# A minibinder against an MreB-like protein

The target is the actin homologue MreB-like C-terminal domain-containing protein from Eubacteriales.

Target sequence: MLADIGNGTMNVMYINECRPLEKKCFTEKYGTNQCILQIRENIMRQFGTKVDDTVIERFIRTGKADISEKYAKVIRDTVTEYVKGIFRILREHEYDSELMRLYIVGGGGCMIKNFGEYDTNRVIINTDICATAKGYEYLAELKFRRKGGAV

Starting binder sequence: SESERMARINDEAAELLIALFSGEAKDPEAVVRRIREINRENGIPPPEETDHEIVVAAAFQGDLFHLIRKYGPEKGREIHEILIDLLDNQ

Folding the sequences together gives this model.
């Protein structure tokens, strides 16, 4: 199973032997932006404080920030629950860690990498936001290389 | 934002990939060069050899969801299957 987690959406596809099973693909409104909005709401509700989105984004991306522990705790707790929500959605769509590997791509994978609980042998995370673009180039080169070998 | 920029880059590359694999490209080499150039112009290096499996998976998913958005779920899946078959039979 592959989950591409962006800012606004999570796109999910089931893969068998490196091939997509397109009938099992789906999209959910489970991106990084929704998590950031929950964090801002929780901090405002608990402390009456407005926190800049860039501070929150950096903490999600790196797992660390130079901020007061009271805010850091809210961020960690909120992202932890958000990641549980992600895995709940995946399980509703037949994800089973004993039966398949999970590939996480996209910048939103930082939420899982830094705040999630998962088996590192069964869940592979690449947080390179350029992964899809690199893959398009690789496939194009592969297709042309096969043809270019024939005279 | 950086995410919005990546979405535009990916949409352009997906269209070129469809043209390449569907046989619509009159000059396939030029299409491949354009896909490479889009990445270089945006500071995106080629994938590391150790990343090939995961970036290929990401590309298949990106391609499928792009086709579904553009052509709808039935036709988009049909085109995606044709592209996958072309890769396997090459």
């Amino acid at each position: 199973m592959l989950a591409d987690i962006g800012n606004g959406t999570m796109n999910v596809m089931y893969i068998n032997e490196c091939r997509p099973l397109e009938k099992k693909c789906f999209t959910e409104k489970y991106g990084t932006n929704q998590c950031i909005l929950q964090i801002r709401e929780n901090i405002m509700r608990q402390f009456g404080t407005k926190v800049d989105d860039t501070v929150i984004e950096r903490f999600i991306r790196t797992g660390k920030a130079d901020i007061s522990e009271k805010y850091a705790k809210v961020i960690r707790d909120t992202v932890t629950e958000y990641v549980k929500g992600i895995f709940r959605i995946l399980r509703e769509h037949e994800y089973d860690s004993e039966l398949m590997r999970l590939y996480i791509v996209g910048g939103g994978g930082c939420m899982i990498k830094n705040f999630g609980e998962y088996d590192t042998n069964r869940v592979i995370i690449n947080t390179d936001i350029c992964a899809t673009a690199k893959g398009y180039e690789y496939l194009a080169e592969l297709k042309f290389r096969r043809k270019g070998g024939a005279v | 934002s950086e995410s919005e920029r990546m979405a535009r880059i990916n949409d352009e590359a997906a269209e070129l990939l469809i043209a390449l694999f569907s046989g619509e490209a009159k000059d396939p080499e030029a299409v491949v060069r354009r896909i490479r150039e889009i990445n270089r112009e945006n500071g995106i290096p080629p994938p590391e050899e150790t990343d090939h499996e995961i970036v290929v998976a990401a590309a298949f998913q990106g391609d499928l969801f792009h086709l579904i958005r553009k052509y709808g779920p039935e036709k988009g899946r049909e085109i995606h299957e044709i592209l996958i078959d072309l890769l396997d039979n090459q």

Every structure and binding outcome here comes from prediction rather than measurement.

## Helix 3 and its neighbours

The takeaway for the first candidate, V56E, is that predicted binding deteriorates. In the starting design, V56 on binder helix 3 rests against target Y138 and L139. Placing a charge beside these largely nonpolar side chains may be costly, but the candidate cannot be placed reliably on the target, so its contacts are unknown. The starting design remains the baseline.

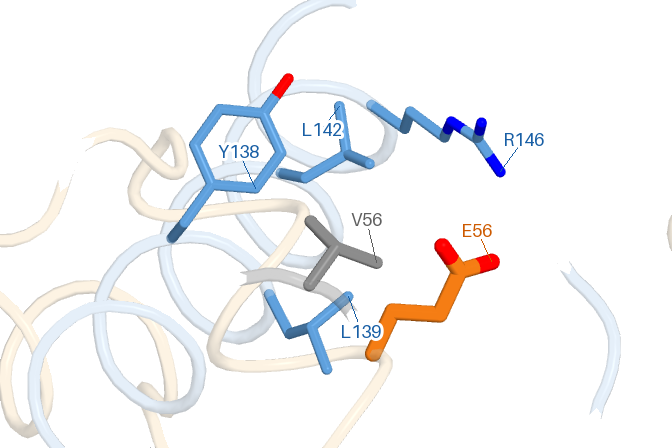
V56E is overlaid on the baseline pose near target Y138 and L139, with the old side chain gray, the new one orange and target residues blue. In every panel, a dashed line is a polar contact in that particular model; the description keeps to bonds found in a majority of the models.

F65I in the binder is expected to leave affinity about the same. The phenylalanine, on helix 3, touches target strand residues N11, V12 and C25, whereas isoleucine reaches only N11. The ring's extra reach appears dispensable, but the change is not carried forward.

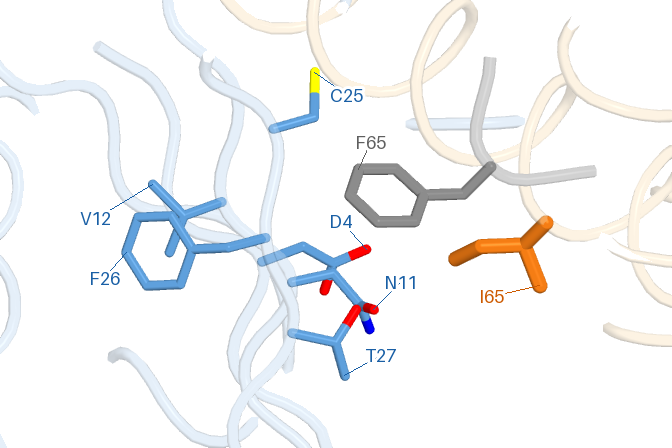
F65I is shown beside target N11, V12 and C25.

Within the binder, N39H + A59D sharply decreases predicted affinity. N39 on helix 2 hydrogen-bonds to target E137 and the backbone of target A133, while A59 on helix 3 fits against target G135 and Y136. No reliable pose emerges for the candidate. Histidine may disrupt the hydrogen bonds, and aspartate may force a charge into a tight space, but their effects cannot be separated.

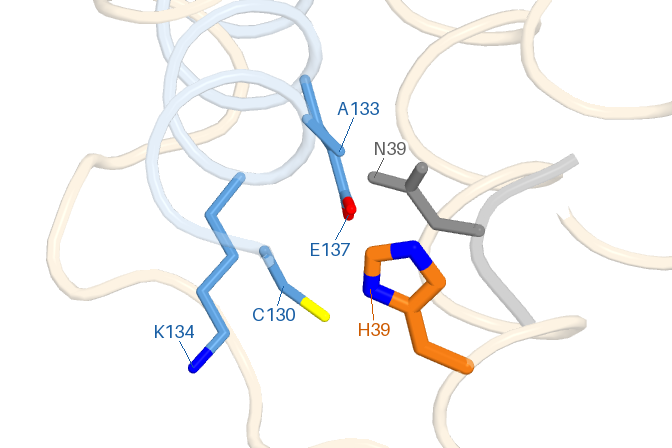
N39H is overlaid on the baseline pose near target A133, K134 and E137.

The predicted effect of V56E + H80V on binding is neutral. Binder position 56 loses steady contact with target Y138 and L139, and position 80, on helix 4, loses it with target P20. These contacts do not explain why the pair fares better than V56E alone. The baseline stays.

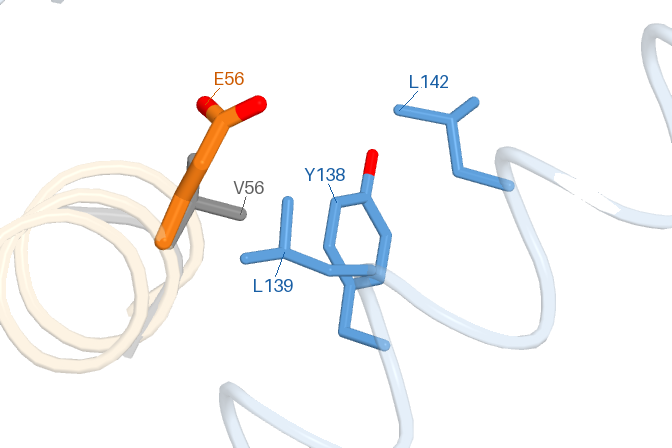
V56E is shown with target Y138, L139 and L142.

D51L + A58L registers as probably making no difference to computed affinity. On binder helix 3, D51 only grazes target N126, while A58 nestles against target V105 and A131. Neither leucine finds a steady partner. Elsewhere, binder H52 leaves target Y138 and binder Q90 gains a hydrogen bond to it, so losses and gains may offset each other. Neither change is kept.

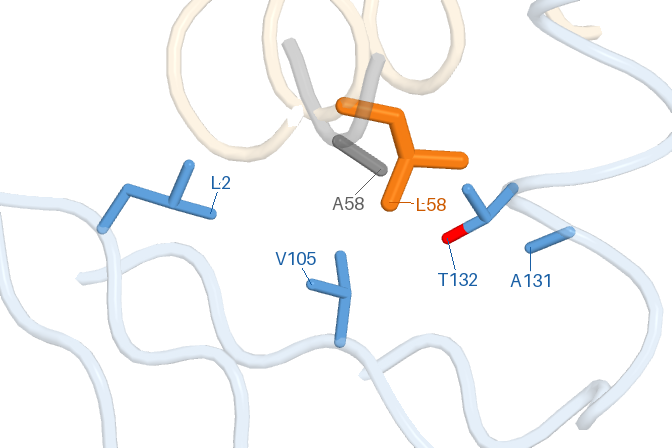
A58L is shown among target L2, V105, A131 and T132.

## Helix 4, helix 3 and the loop before them

For I84R, the takeaway is that predicted binding holds steady. I84 on binder helix 4 lies against P20 in a target loop. Arginine preserves that contact and adds a hydrogen bond to the proline's backbone. The bond brings no clear benefit, perhaps because it replaces bonds to water, and the baseline keeps isoleucine.

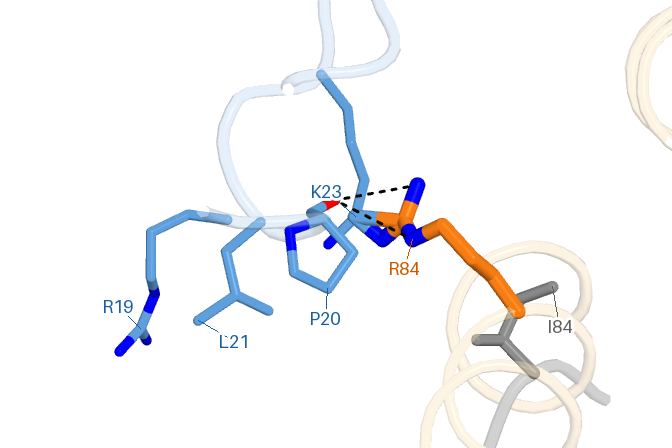
I84R is shown beside target R19, P20, L21 and K23.

V55I + L64E in the binder is expected to leave affinity intact. On helix 3, V55 contacts target A131, K134 and G135, and L64 contacts target M13, E22 and C25. Neither replacement holds a steady contact, and the binder shifts, with its N10, I44 and P47 making new contacts along the target helix. Because the pose differs, this says little about whether the new residues would fit the original sites. Neither is retained.

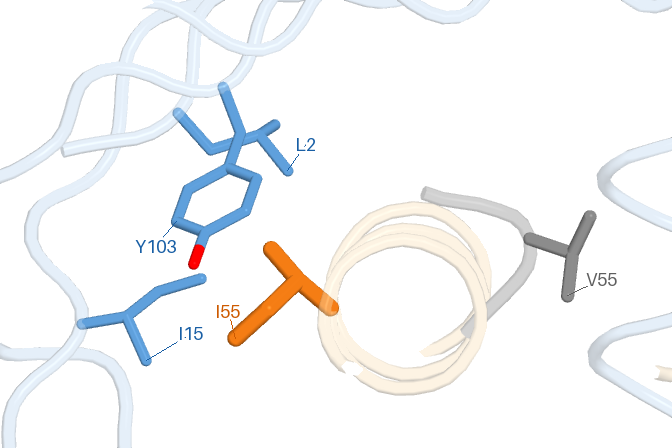
V55I is shown near target L2, I15 and Y103, with the old binder overlaid on the new pose.

Within the binder, P46D does not appreciably alter predicted affinity. This loop proline only brushes target E137, and aspartate puts a like charge near that glutamate. Any repulsion seems small, possibly because water screens it. The baseline is unchanged.

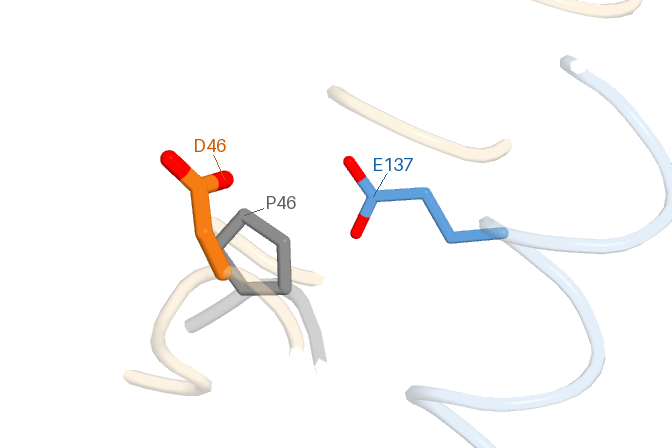
P46D is shown next to target E137.

The modelled effect of H80L on binding is neutral. Leucine gives up the histidine's contact with target P20, as valine does in the earlier pair, while other contacts rearrange. Both candidates suggest that this helix 4 contact is dispensable. Histidine stays in the baseline.

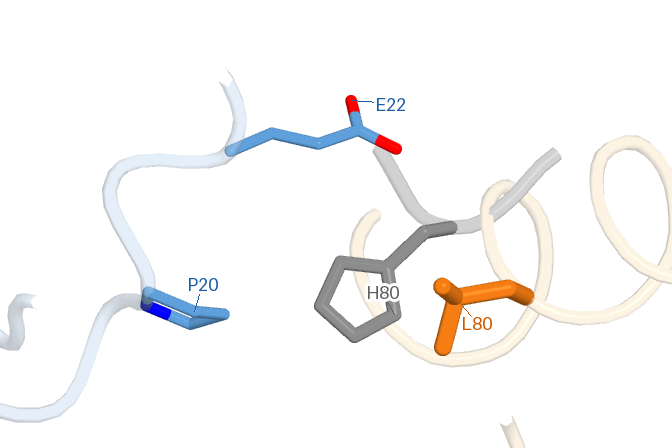
H80L is shown near target P20 and E22.

## Around target L139

V56E + F60K registers as a predicted affinity gain. Both positions lie on binder helix 3, and here E56 keeps the valine's contacts with target Y138 and L139. K60 lies against target P20 and L139, as the phenylalanine does, and adds a hydrogen bond to the backbone of target C18.

Lysine offers a nonpolar stem and a hydrogen-bonding tip, and its positive charge may also offset the glutamate one turn away. That would fit the lack of benefit from V56E in the other candidates, but F60K is never tested alone, so the credit belongs to the pair. This candidate becomes the baseline.

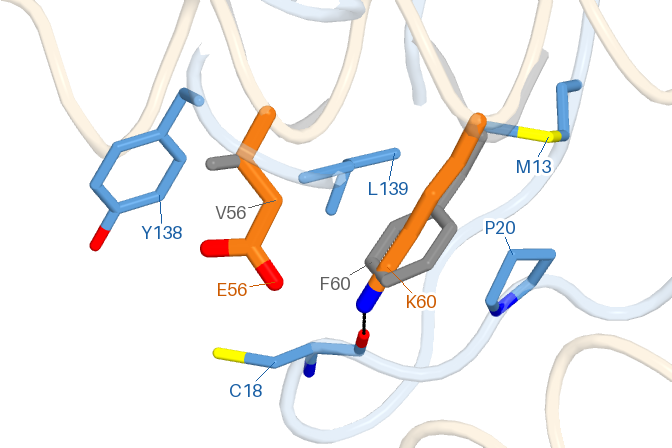
V56E + F60K is shown with target C18, P20, Y138 and L139.

The takeaway for F21L is that predicted binding improves. F21 on binder helix 1 touches target L139 and K143, and leucine keeps only the K143 contact. Elsewhere, binder N10 gains a hydrogen bond to the backbone of target A133, and binder V32 regains contact with target E141. The smaller side chain may let the helices settle more comfortably. F21L joins the baseline.

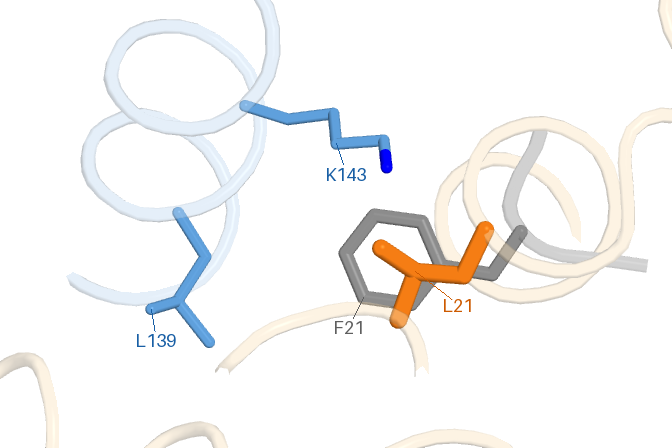
F21L is shown beside target L139 and K143.

## The target's strands, P20 loop and Y136

Q61F in the binder is expected to lower affinity greatly. Q61 on helix 3 hydrogen-bonds to the backbone of target L2 and N11 and also touches target M13. Phenylalanine contacts all three, plus target D4 and V12, but cannot form those bonds. Neighbouring binder residues A58, K60 and L64 also lose contacts. Broader packing apparently cannot replace an amide matched to the target's backbone, and glutamine stays.

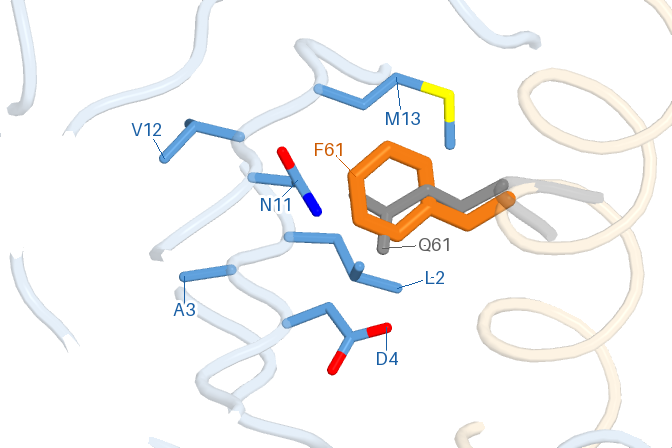
Q61F is shown among target L2, D4, N11, V12 and M13.

Within the binder, I84K strongly decreases computed affinity. In this baseline, I84 rests against target R19 and P20. Lysine holds neither, and the salt bridge from binder D85 to target R19 disappears. Positive charge alone is an incomplete explanation, since arginine is tolerated here, although on an earlier baseline. The difference may be that arginine maintains contact with the loop. Isoleucine is retained.

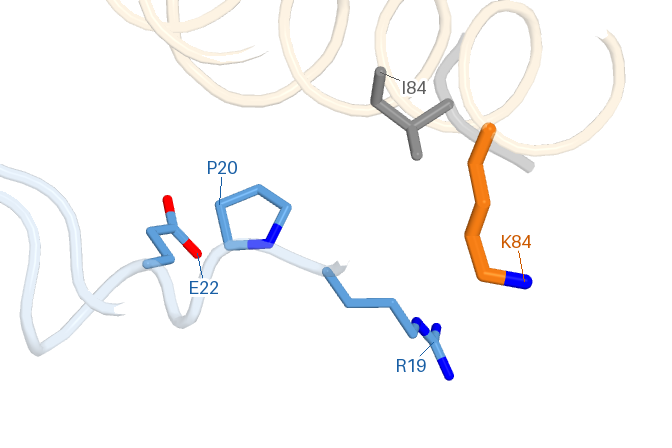
I84K is shown near target R19, P20 and E22.

The predicted effect of D63L on binding is favorable. This helix 3 residue hydrogen-bonds to target Y136 through its own backbone both before and after the change, so the contacts do not explain the gain. Leucine may stabilize the binder's helix or spare the cost of partly burying a charge. D63L enters the baseline.

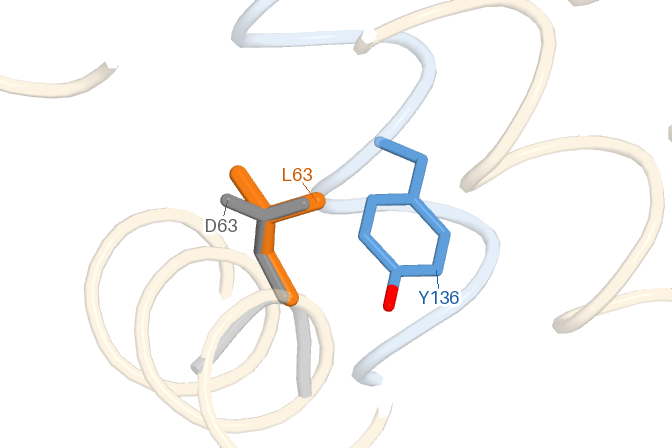
D63L is shown beside target Y136.

Q61M + L64N registers as a predicted affinity loss. Methionine, like phenylalanine, extends to target D4 and V12 but forfeits the hydrogen bonds to the target backbone. Binder L64 lies against target M13, E22 and C25, whereas asparagine only skims the last two. Either change could be responsible, and neither is kept.

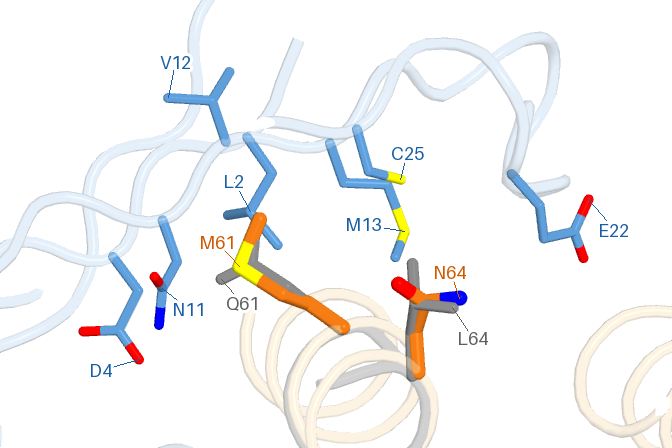
Q61M + L64N is shown with target L2, N11, M13, E22 and C25.

## The whole interface

The best design carries F21L + V56E + F60K + D63L. It is predicted to bind far better than the starting design, and its interface is modelled with confidence.

Final binder sequence: SESERMARINDEAAELLIALLSGEAKDPEAVVRRIREINRENGIPPPEETDHEIVEAAAKQGLLFHLIRKYGPEKGREIHEILIDLLDNQ

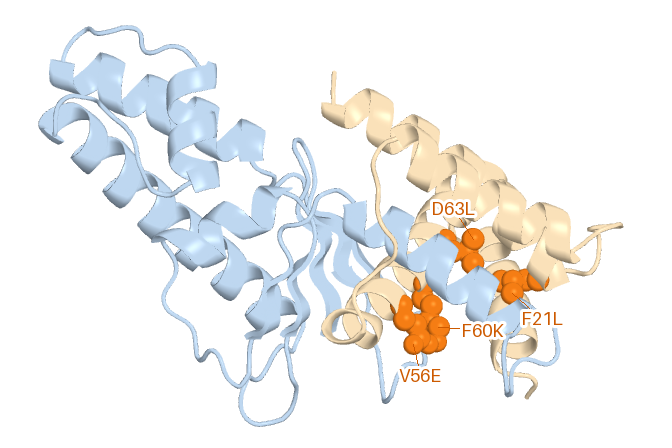
The final complex is shown with the target pale blue, the binder pale orange and the side chains changed by F21L + V56E + F60K + D63L as orange spheres.

The predictions favor a binder that covers the target helix from C130 to F144 while reaching the adjacent strands and loop. Binder L17, V32, V55 and A59 supply nonpolar contacts along that helix, N10 and N39 add hydrogen bonds, and R36 and R40 pair with target E141 and E137. These roles come from the modelled structure, as none of these positions is varied alone.

At the other varied binder positions, the predictions favor glutamine at 61 to bond with the target backbone, lysine at 60 together with glutamate at 56, and leucine at 21 and 63. Position 84 appears to need a side chain that stays against target P20, as isoleucine does. Positions 46, 65 and 80 tolerate the replacements tried.

The predictions argue against Q61F, I84K, V56E on its own, and the pairs N39H + A59D and Q61M + L64N. On the target's strands in particular, they favor keeping hydrogen bonds to the backbone over trading them for wider nonpolar contact.